# Antibody substitutions against a Bacteroides DUF4945 protein

The target is a DUF4945 domain-containing protein from Bacteroides.

Target sequence (residues unprefixed): MLLAVLSLSSCYDRSVLDDKGLNYFMPIAENVQYTQDNATVTLTWKIPTEVPEEFIRPIAVQIQVVENDIYRDRITLVNEETSHAFTIDPAKKYRYIVKLVGTFTGDAQETGRTSSVTSKGVIIKIE

Starting Fv (heavy chain H:, light chain L:, each numbered sequentially): VH: QVQLQESGPGLVAPSQSLSITCTVSGFSLIYSAVNWVRQPPGKGLEWLGMIFSGGYTLYNSALKSRLSISKDNSKSQVFLKMNSLHTDDTARYYCARRKNRALDYWGQGTTLTVSS VL: DIVLTQSPASLSASVGETVTITCRASGNIDSILAWYQQKQGKSPQLLVYYASRLKDGVPSRFSGSGSGTQYSLKINSLQPEDFGSYYCQHSFKSPLTFGGGTKLEIK

Predicted starting complex, target first:
Amino acid sequence: MLLAVLSLSSCYDRSVLDDKGLNYFMPIAENVQYTQDNATVTLTWKIPTEVPEEFIRPIAVQIQVVENDIYRDRITLVNEETSHAFTIDPAKKYRYIVKLVGTFTGDAQETGRTSSVTSKGVIIKIE
Amino acid sequence: QVQLQESGPGLVAPSQSLSITCTVSGFSLIYSAVNWVRQPPGKGLEWLGMIFSGGYTLYNSALKSRLSISKDNSKSQVFLKMNSLHTDDTARYYCARRKNRALDYWGQGTTLTVSS
Amino acid sequence: DIVLTQSPASLSASVGETVTITCRASGNIDSILAWYQQKQGKSPQLLVYYASRLKDGVPSRFSGSGSGTQYSLKINSLQPEDFGSYYCQHSFKSPLTFGGGTKLEIK
Repeated sequence: MLLAVLSLSSCYDRSVLDDKGLNYFMPIAENVQYTQDNATVTLTWKIPTEVPEEFIRPIAVQIQVVENDIYRDRITLVNEETSHAFTIDPAKKYRYIVKLVGTFTGDAQETGRTSSVTSKGVIIKIE
Repeated sequence: QVQLQESGPGLVAPSQSLSITCTVSGFSLIYSAVNWVRQPPGKGLEWLGMIFSGGYTLYNSALKSRLSISKDNSKSQVFLKMNSLHTDDTARYYCARRKNRALDYWGQGTTLTVSS
Repeated sequence: DIVLTQSPASLSASVGETVTITCRASGNIDSILAWYQQKQGKSPQLLVYYASRLKDGVPSRFSGSGSGTQYSLKINSLQPEDFGSYYCQHSFKSPLTFGGGTKLEIK
């Protein structure tokens, strides 16, 4: 049984401009990695310790599944999970897009913003 | 260590404007919200407003027409401006950090006296 | 606006006594309530957040309780350093109002 751990340097954009001079910095998932054991791919990541205070904890994690360059699925993990396993078809190509989702506190929503903000995606390709 | 410090003019004439600066250290304004609270001599605490980490603001509705809160994240400064001052705006003005929907660290406050 | 009514407005007690201060909200605040202590000439200091959680470093003789519209701060076995003013505040929705305060004096 062969296990492989790959580190991925991701491109992300921290400058999310909303309105003139008004920005939330929704940080991306940190240290996104995977291991593979046969048809089982396990993604791992870390949730940043500093996020805007007006987000409700726990922070949610969304994972988009791309199979043979087609978006197939999106899962949402709501308890600040740091890992998730997928069963794959080894004959197909996979990549995953990991995003963090912050939901505002009730008083913060009074400012007329949407109820949540989603981070830029961290892409991880299964090779 | 978390610190907040207010700096203001001390004495201002009626109908003029107030500008107070809150300088913070030990935490970042890009992740933290800051509130403004005042206390007239011998009286209780009055919430004035706040600025969220993203730069959005909430104001006490009774004072909203006269208040403006802004910040400069790179300078670690939060600003309170109040127009059309009255003598009953005489108070100690505090800035305080919000965490867990409470004000966990307060500045020492700065006294504003509005007098002819 | 949600109004917080504290009672009593003032209270005299001896060292070693147990006191309870109440805070009643004019509407539900979902336990998003904080308690502060302010000693004469000093800034307020946080004691309790989320109605019942003690800030780190606050003595265990302080406790908060309540839900909905009714909240209490209890101080067991009063110490000399506990005399001063106490304020509740909600952060449920704006304006994030304070109660009127309770002055705790030595008898």

All structures and outcomes here are computed predictions, unverified by experiment.

## Step 1

What follows from changing H:alanine 33 to threonine in CDR-H1 and H:serine 53 to alanine in CDR-H2?

Computed binding goes up, and this becomes the reference. H:Thr33 packs against and hydrogen-bonds to the target's Glu53, which alanine only grazed. H:Ala53 gives up a side-chain hydrogen bond to Glu54 but keeps the backbone one and meets Pro52. Either substitution could drive the gain.

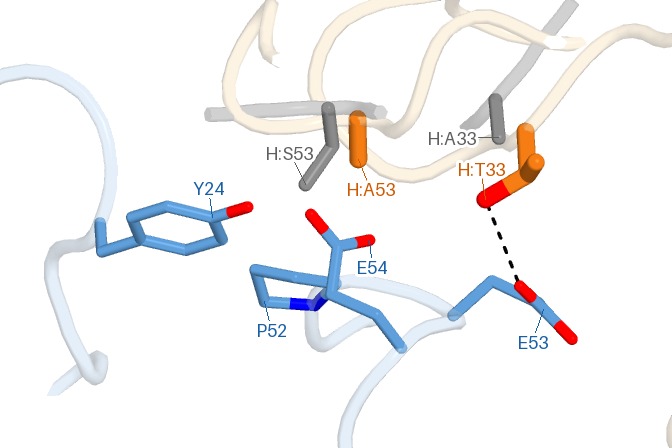
H:Ala33 to threonine and H:Ser53 to alanine near Pro52, Glu53 and Glu54, with old side chains gray, new ones orange and target residues blue. Dashes in these pictures mark polar contacts in a single prediction; the text goes by what most predictions agree on, which may be fewer bonds.

## Step 2

How do H:tyrosine 31 to asparagine and H:glycine 54 to phenylalanine fare?

The variant is a far poorer predicted binder. H:Asn31 hydrogen-bonds to Glu50 but loses tyrosine's packing on Val51 and Pro52 and its backbone bond to Glu53. H:Phe54 reaches Phe55 and Phe104, yet glycine's backbone bond to Glu54 disappears. Weaker anchoring on this target loop may outweigh the new packing.

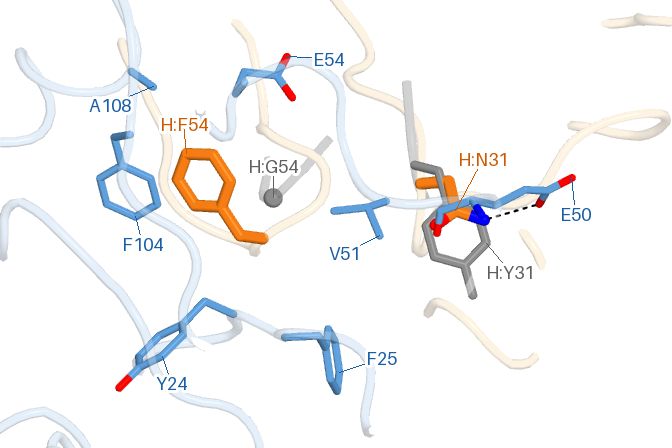
H:Tyr31 to asparagine and H:Gly54 to phenylalanine, with Glu50, Val51, Glu54 and Phe104.

## Step 3

What about H:phenylalanine 52 to histidine, with L:phenylalanine 92 to lysine in CDR-L3?

The pair is computed to be highly unfavorable, and no reliable complex emerges. H:Phe52 lies against Glu54, Asp107, Ala108 and Thr111, whereas L:Phe92 only brushes Asp107. That makes the smaller, more polar ring at H:52 the likelier cause.

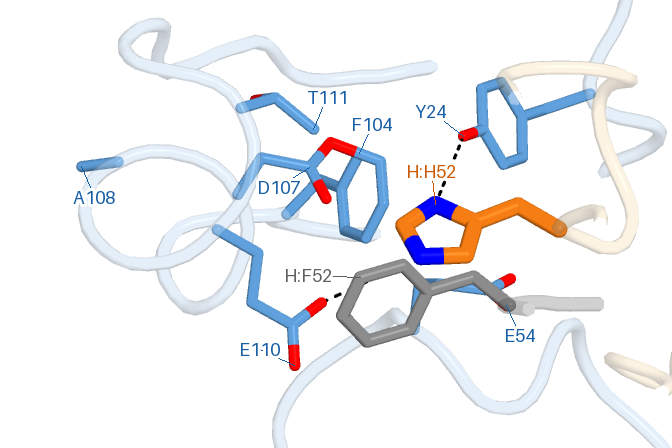
H:Phe52 to histidine, with Glu54, Asp107, Ala108 and Thr111.

## Step 4

What happens with H:phenylalanine 52 to valine and H:tyrosine 56 to methionine?

Computed binding drops sharply. H:Val52 retains Glu54 but seems too short to reach the helix bearing Asp107, Ala108 and Thr111. H:Met56 packs on Phe104 and Arg113, without tyrosine's hydrogen bond to Arg113 or its contact with Thr111.

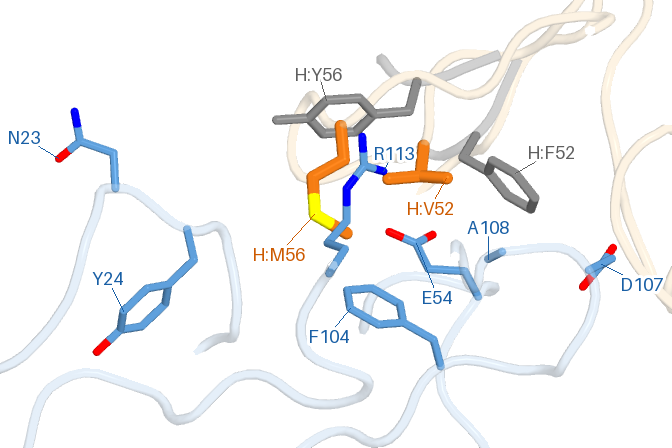
H:Phe52 to valine and H:Tyr56 to methionine, with Glu54, Asp107, Ala108 and Arg113.

## Step 5

How does the design respond to H:glycine 54 to aspartate and H:tyrosine 56 to histidine?

Predicted binding is essentially unchanged, so the reference stays. H:Asp54 forms a salt bridge with Arg113 but sits near the like-charged Glu54, effects that may cancel. H:His56 preserves packing on Thr111 and Arg113, though the hydrogen bond to Arg113 goes.

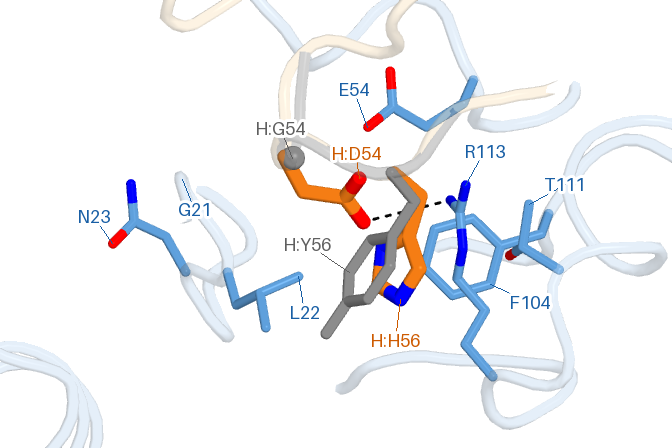
H:Gly54 to aspartate and H:Tyr56 to histidine near Glu54, Thr111 and Arg113, with the old binder laid onto the new pose.

## Step 6

What comes of H:phenylalanine 52 to lysine, with H:arginine 101 to serine in CDR-H3?

This variant is predicted to bind much worse, and its placement is uncertain. It sacrifices both the ring against the target helix and H:Arg101's salt bridge to Asp107. Lysine might seem to suit these acidic surroundings, but it lacks phenylalanine's flat packing surface.

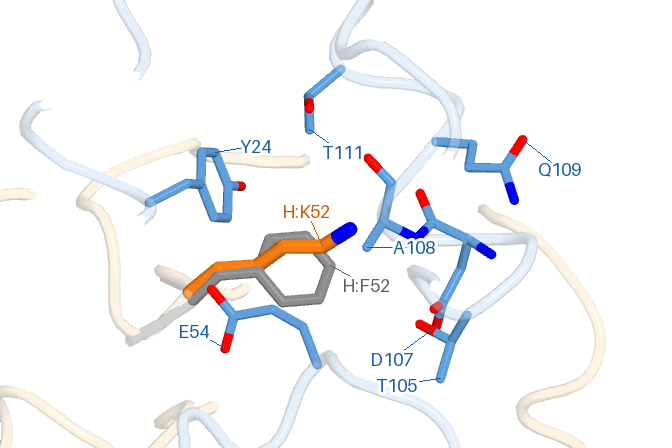
H:Phe52 to lysine near Glu54, Asp107 and Ala108, with the variant laid onto the earlier design's pose.

## Step 7

Where do H:tyrosine 31 to histidine and H:arginine 98 to leucine lead?

Computed binding falls steeply, with no dependable pose to inspect. In the reference, H:Arg98 forms salt bridges with Glu53 and Asp107, which neutral leucine cannot do. Histidine may also cover Glu50, Val51 and Pro52 less well than tyrosine.

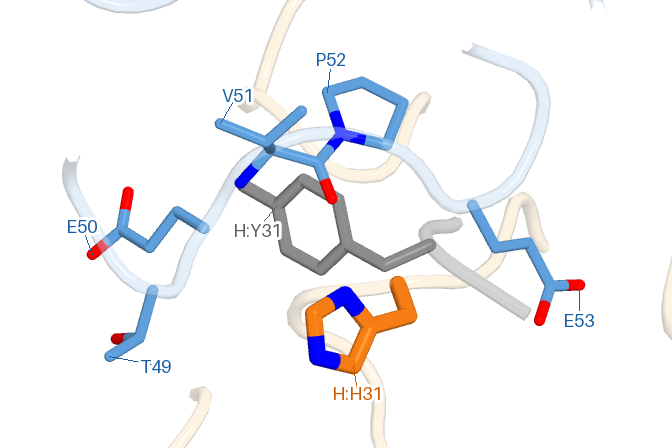
H:Tyr31 to histidine, with Glu50, Val51, Pro52 and Glu53.

## Step 8

What is the effect of H:alanine 53 to valine and H:tyrosine 56 to phenylalanine?

The result is a much poorer predicted binder. H:Val53 adds packing on Tyr24 and Glu54, but H:Tyr31 loses Pro52, possibly through crowding. H:Phe56 lacks the hydroxyl to bond with Arg113. Since histidine loses that bond harmlessly in step 5, valine is the stronger suspect.

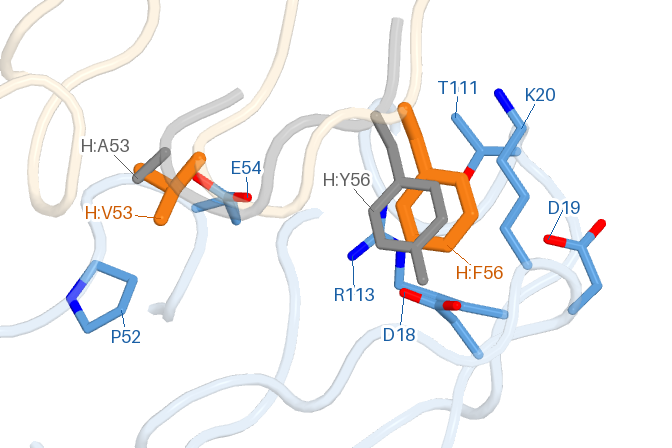
H:Ala53 to valine and H:Tyr56 to phenylalanine, with Pro52, Glu54, Thr111 and Arg113.

## Step 9

How does H:glycine 54 to aspartate fare alongside H:leucine 58 to histidine?

Together they are computed to be strongly unfavorable, leaving the binding mode unresolved. Aspartate is tolerated in step 5, albeit with a different partner. Suspicion therefore falls on replacing H:Leu58, whose nonpolar side chain rests on Asp107, Glu110 and Thr111.

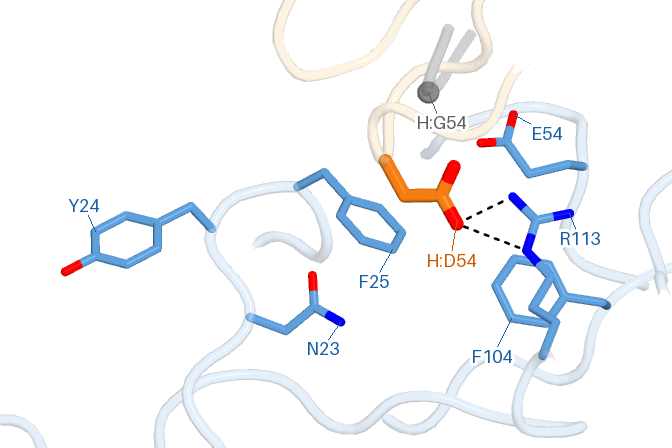
H:Gly54 to aspartate, with Tyr24, Glu54, Phe104 and Arg113.

## Step 10

What do H:serine 32 to alanine and H:glycine 54 to phenylalanine bring?

The design is predicted to bind better and becomes the reference. H:Phe54 nestles among Tyr24, Phe25, Pro52, Phe55 and Phe104 while keeping the backbone bond to Glu54. H:Ala32, like serine, only skims Glu53. Filling this aromatic patch probably explains the gain, which suggests that asparagine is the liability in step 2.

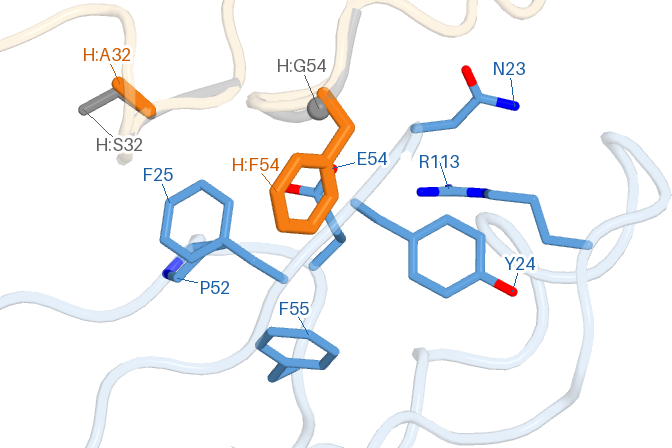
H:Ser32 to alanine and H:Gly54 to phenylalanine, with Tyr24, Phe25, Pro52 and Phe55.

## Step 11

What results from H:leucine 58 to asparagine and H:arginine 101 to phenylalanine?

Computed binding goes down. H:Asn58 makes only faint contact with the helix that leucine packs against. H:Phe101 still meets Thr105 but cannot form a salt bridge with Asp107. Both losses plausibly contribute.

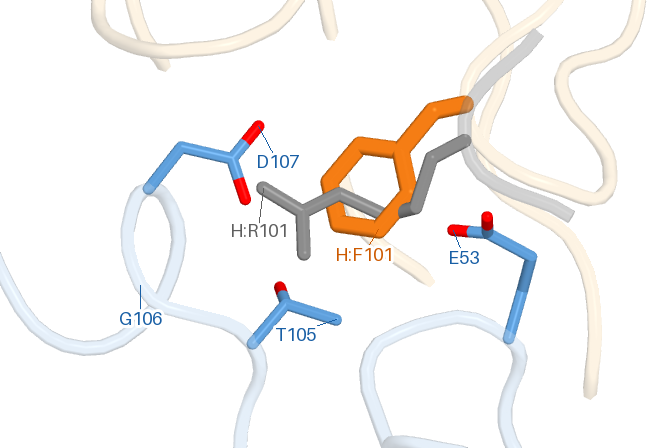
H:Arg101 to phenylalanine, with Thr105 and Asp107.

## Step 12

How about H:phenylalanine 52 to leucine with H:tyrosine 56 to lysine?

The variant is a poorer predicted binder. H:Leu52 keeps Glu54 and Ala108 but loses Asp107 and Thr111. H:Lys56 leaves Thr111 and Arg113 to hydrogen-bond with the backbone of Asp107 and Gln109. Those bonds apparently fail to repay the lost ring packing.

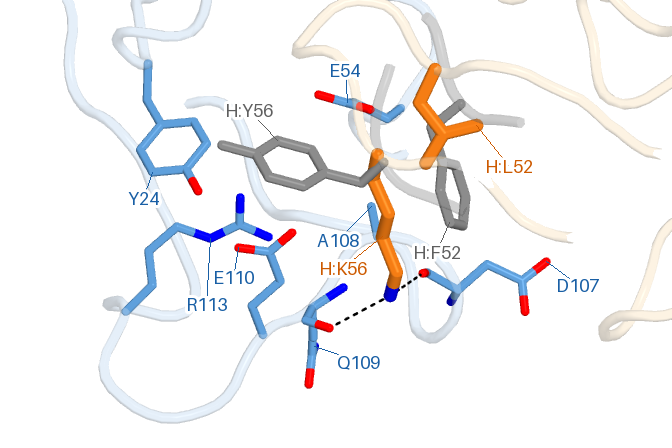
H:Phe52 to leucine and H:Tyr56 to lysine, with Asp107, Ala108, Gln109 and Arg113.

## Step 13

What happens on changing H:tyrosine 31 to leucine and H:alanine 53 to leucine?

Predicted binding is far worse. H:Leu31 loses the stretch from Glu50 to Glu53 and merely grazes Tyr24. H:Leu53 packs on Phe25, Pro52 and Glu54 but forfeits its backbone bond, while H:Thr33 lets go of Glu53. As in step 8, bulk at H:53 may displace neighboring contacts.

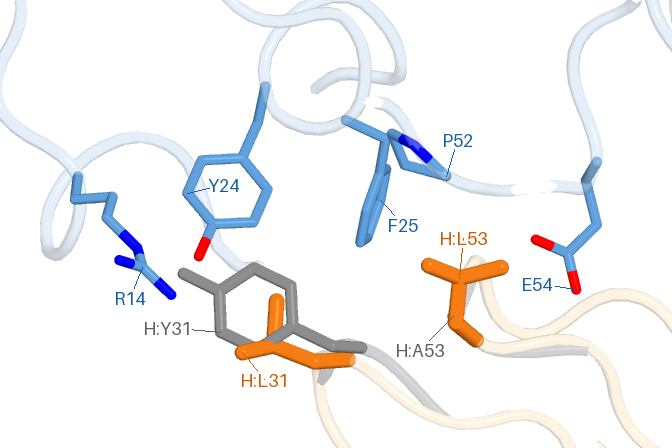
H:Tyr31 to leucine and H:Ala53 to leucine near Tyr24, Phe25 and Pro52, with the old binder laid onto the new pose.

## Step 14

What follows from H:tyrosine 31 to methionine and H:tyrosine 56 to histidine?

Computed binding rises, making this the reference. Flexible H:Met31 gives up Phe25 but preserves packing on Glu50, Val51 and Pro52 and the backbone bond to Glu53. H:His56 keeps Thr111 and Arg113, adding Leu22 and a hydrogen bond to Asp18. These additions may explain the gain, though neither substitution is tested alone.

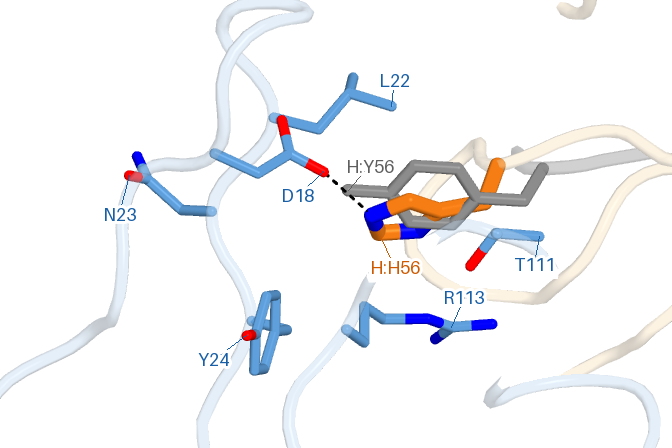
H:Tyr56 to histidine, with Asp18, Leu22, Thr111 and Arg113.

## What this target wants

The best design combines steps 1, 10 and 14 and is predicted to bind far better than the start.

Final sequence: VH: QVQLQESGPGLVAPSQSLSITCTVSGFSLIMATVNWVRQPPGKGLEWLGMIFAFGHTLYNSALKSRLSISKDNSKSQVFLKMNSLHTDDTARYYCARRKNRALDYWGQGTTLTVSS VL: DIVLTQSPASLSASVGETVTITCRASGNIDSILAWYQQKQGKSPQLLVYYASRLKDGVPSRFSGSGSGTQYSLKINSLQPEDFGSYYCQHSFKSPLTFGGGTKLEIK

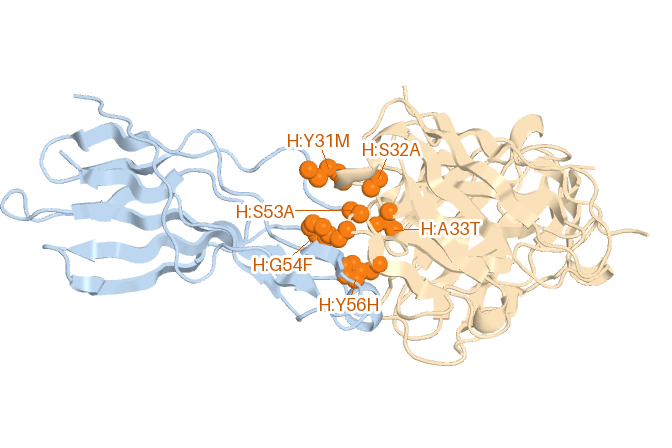
The final complex, with the target pale blue, the binder pale orange and side chains differing from the start as orange spheres.

Because substitutions come in pairs, preferences at single positions are inferences. The predictions favor phenylalanine at H:54 for the aromatic patch, and phenylalanine at H:52 with leucine at H:58 against the target helix. They favor arginines at H:98 and H:101 for Asp107, with H:Arg98 and H:Thr33 also holding Glu53. L:Ser94 contributes hydrogen bonds to Glu110.

Methionine or tyrosine suits H:31, packing along the target loop while keeping the backbone bond to Glu53. H:53 appears to need a small residue such as alanine, and H:56 a polar ring, histidine or tyrosine.

The predictions argue against replacing H:Phe52, enlarging H:53, making H:58 polar or removing either arginine's charge.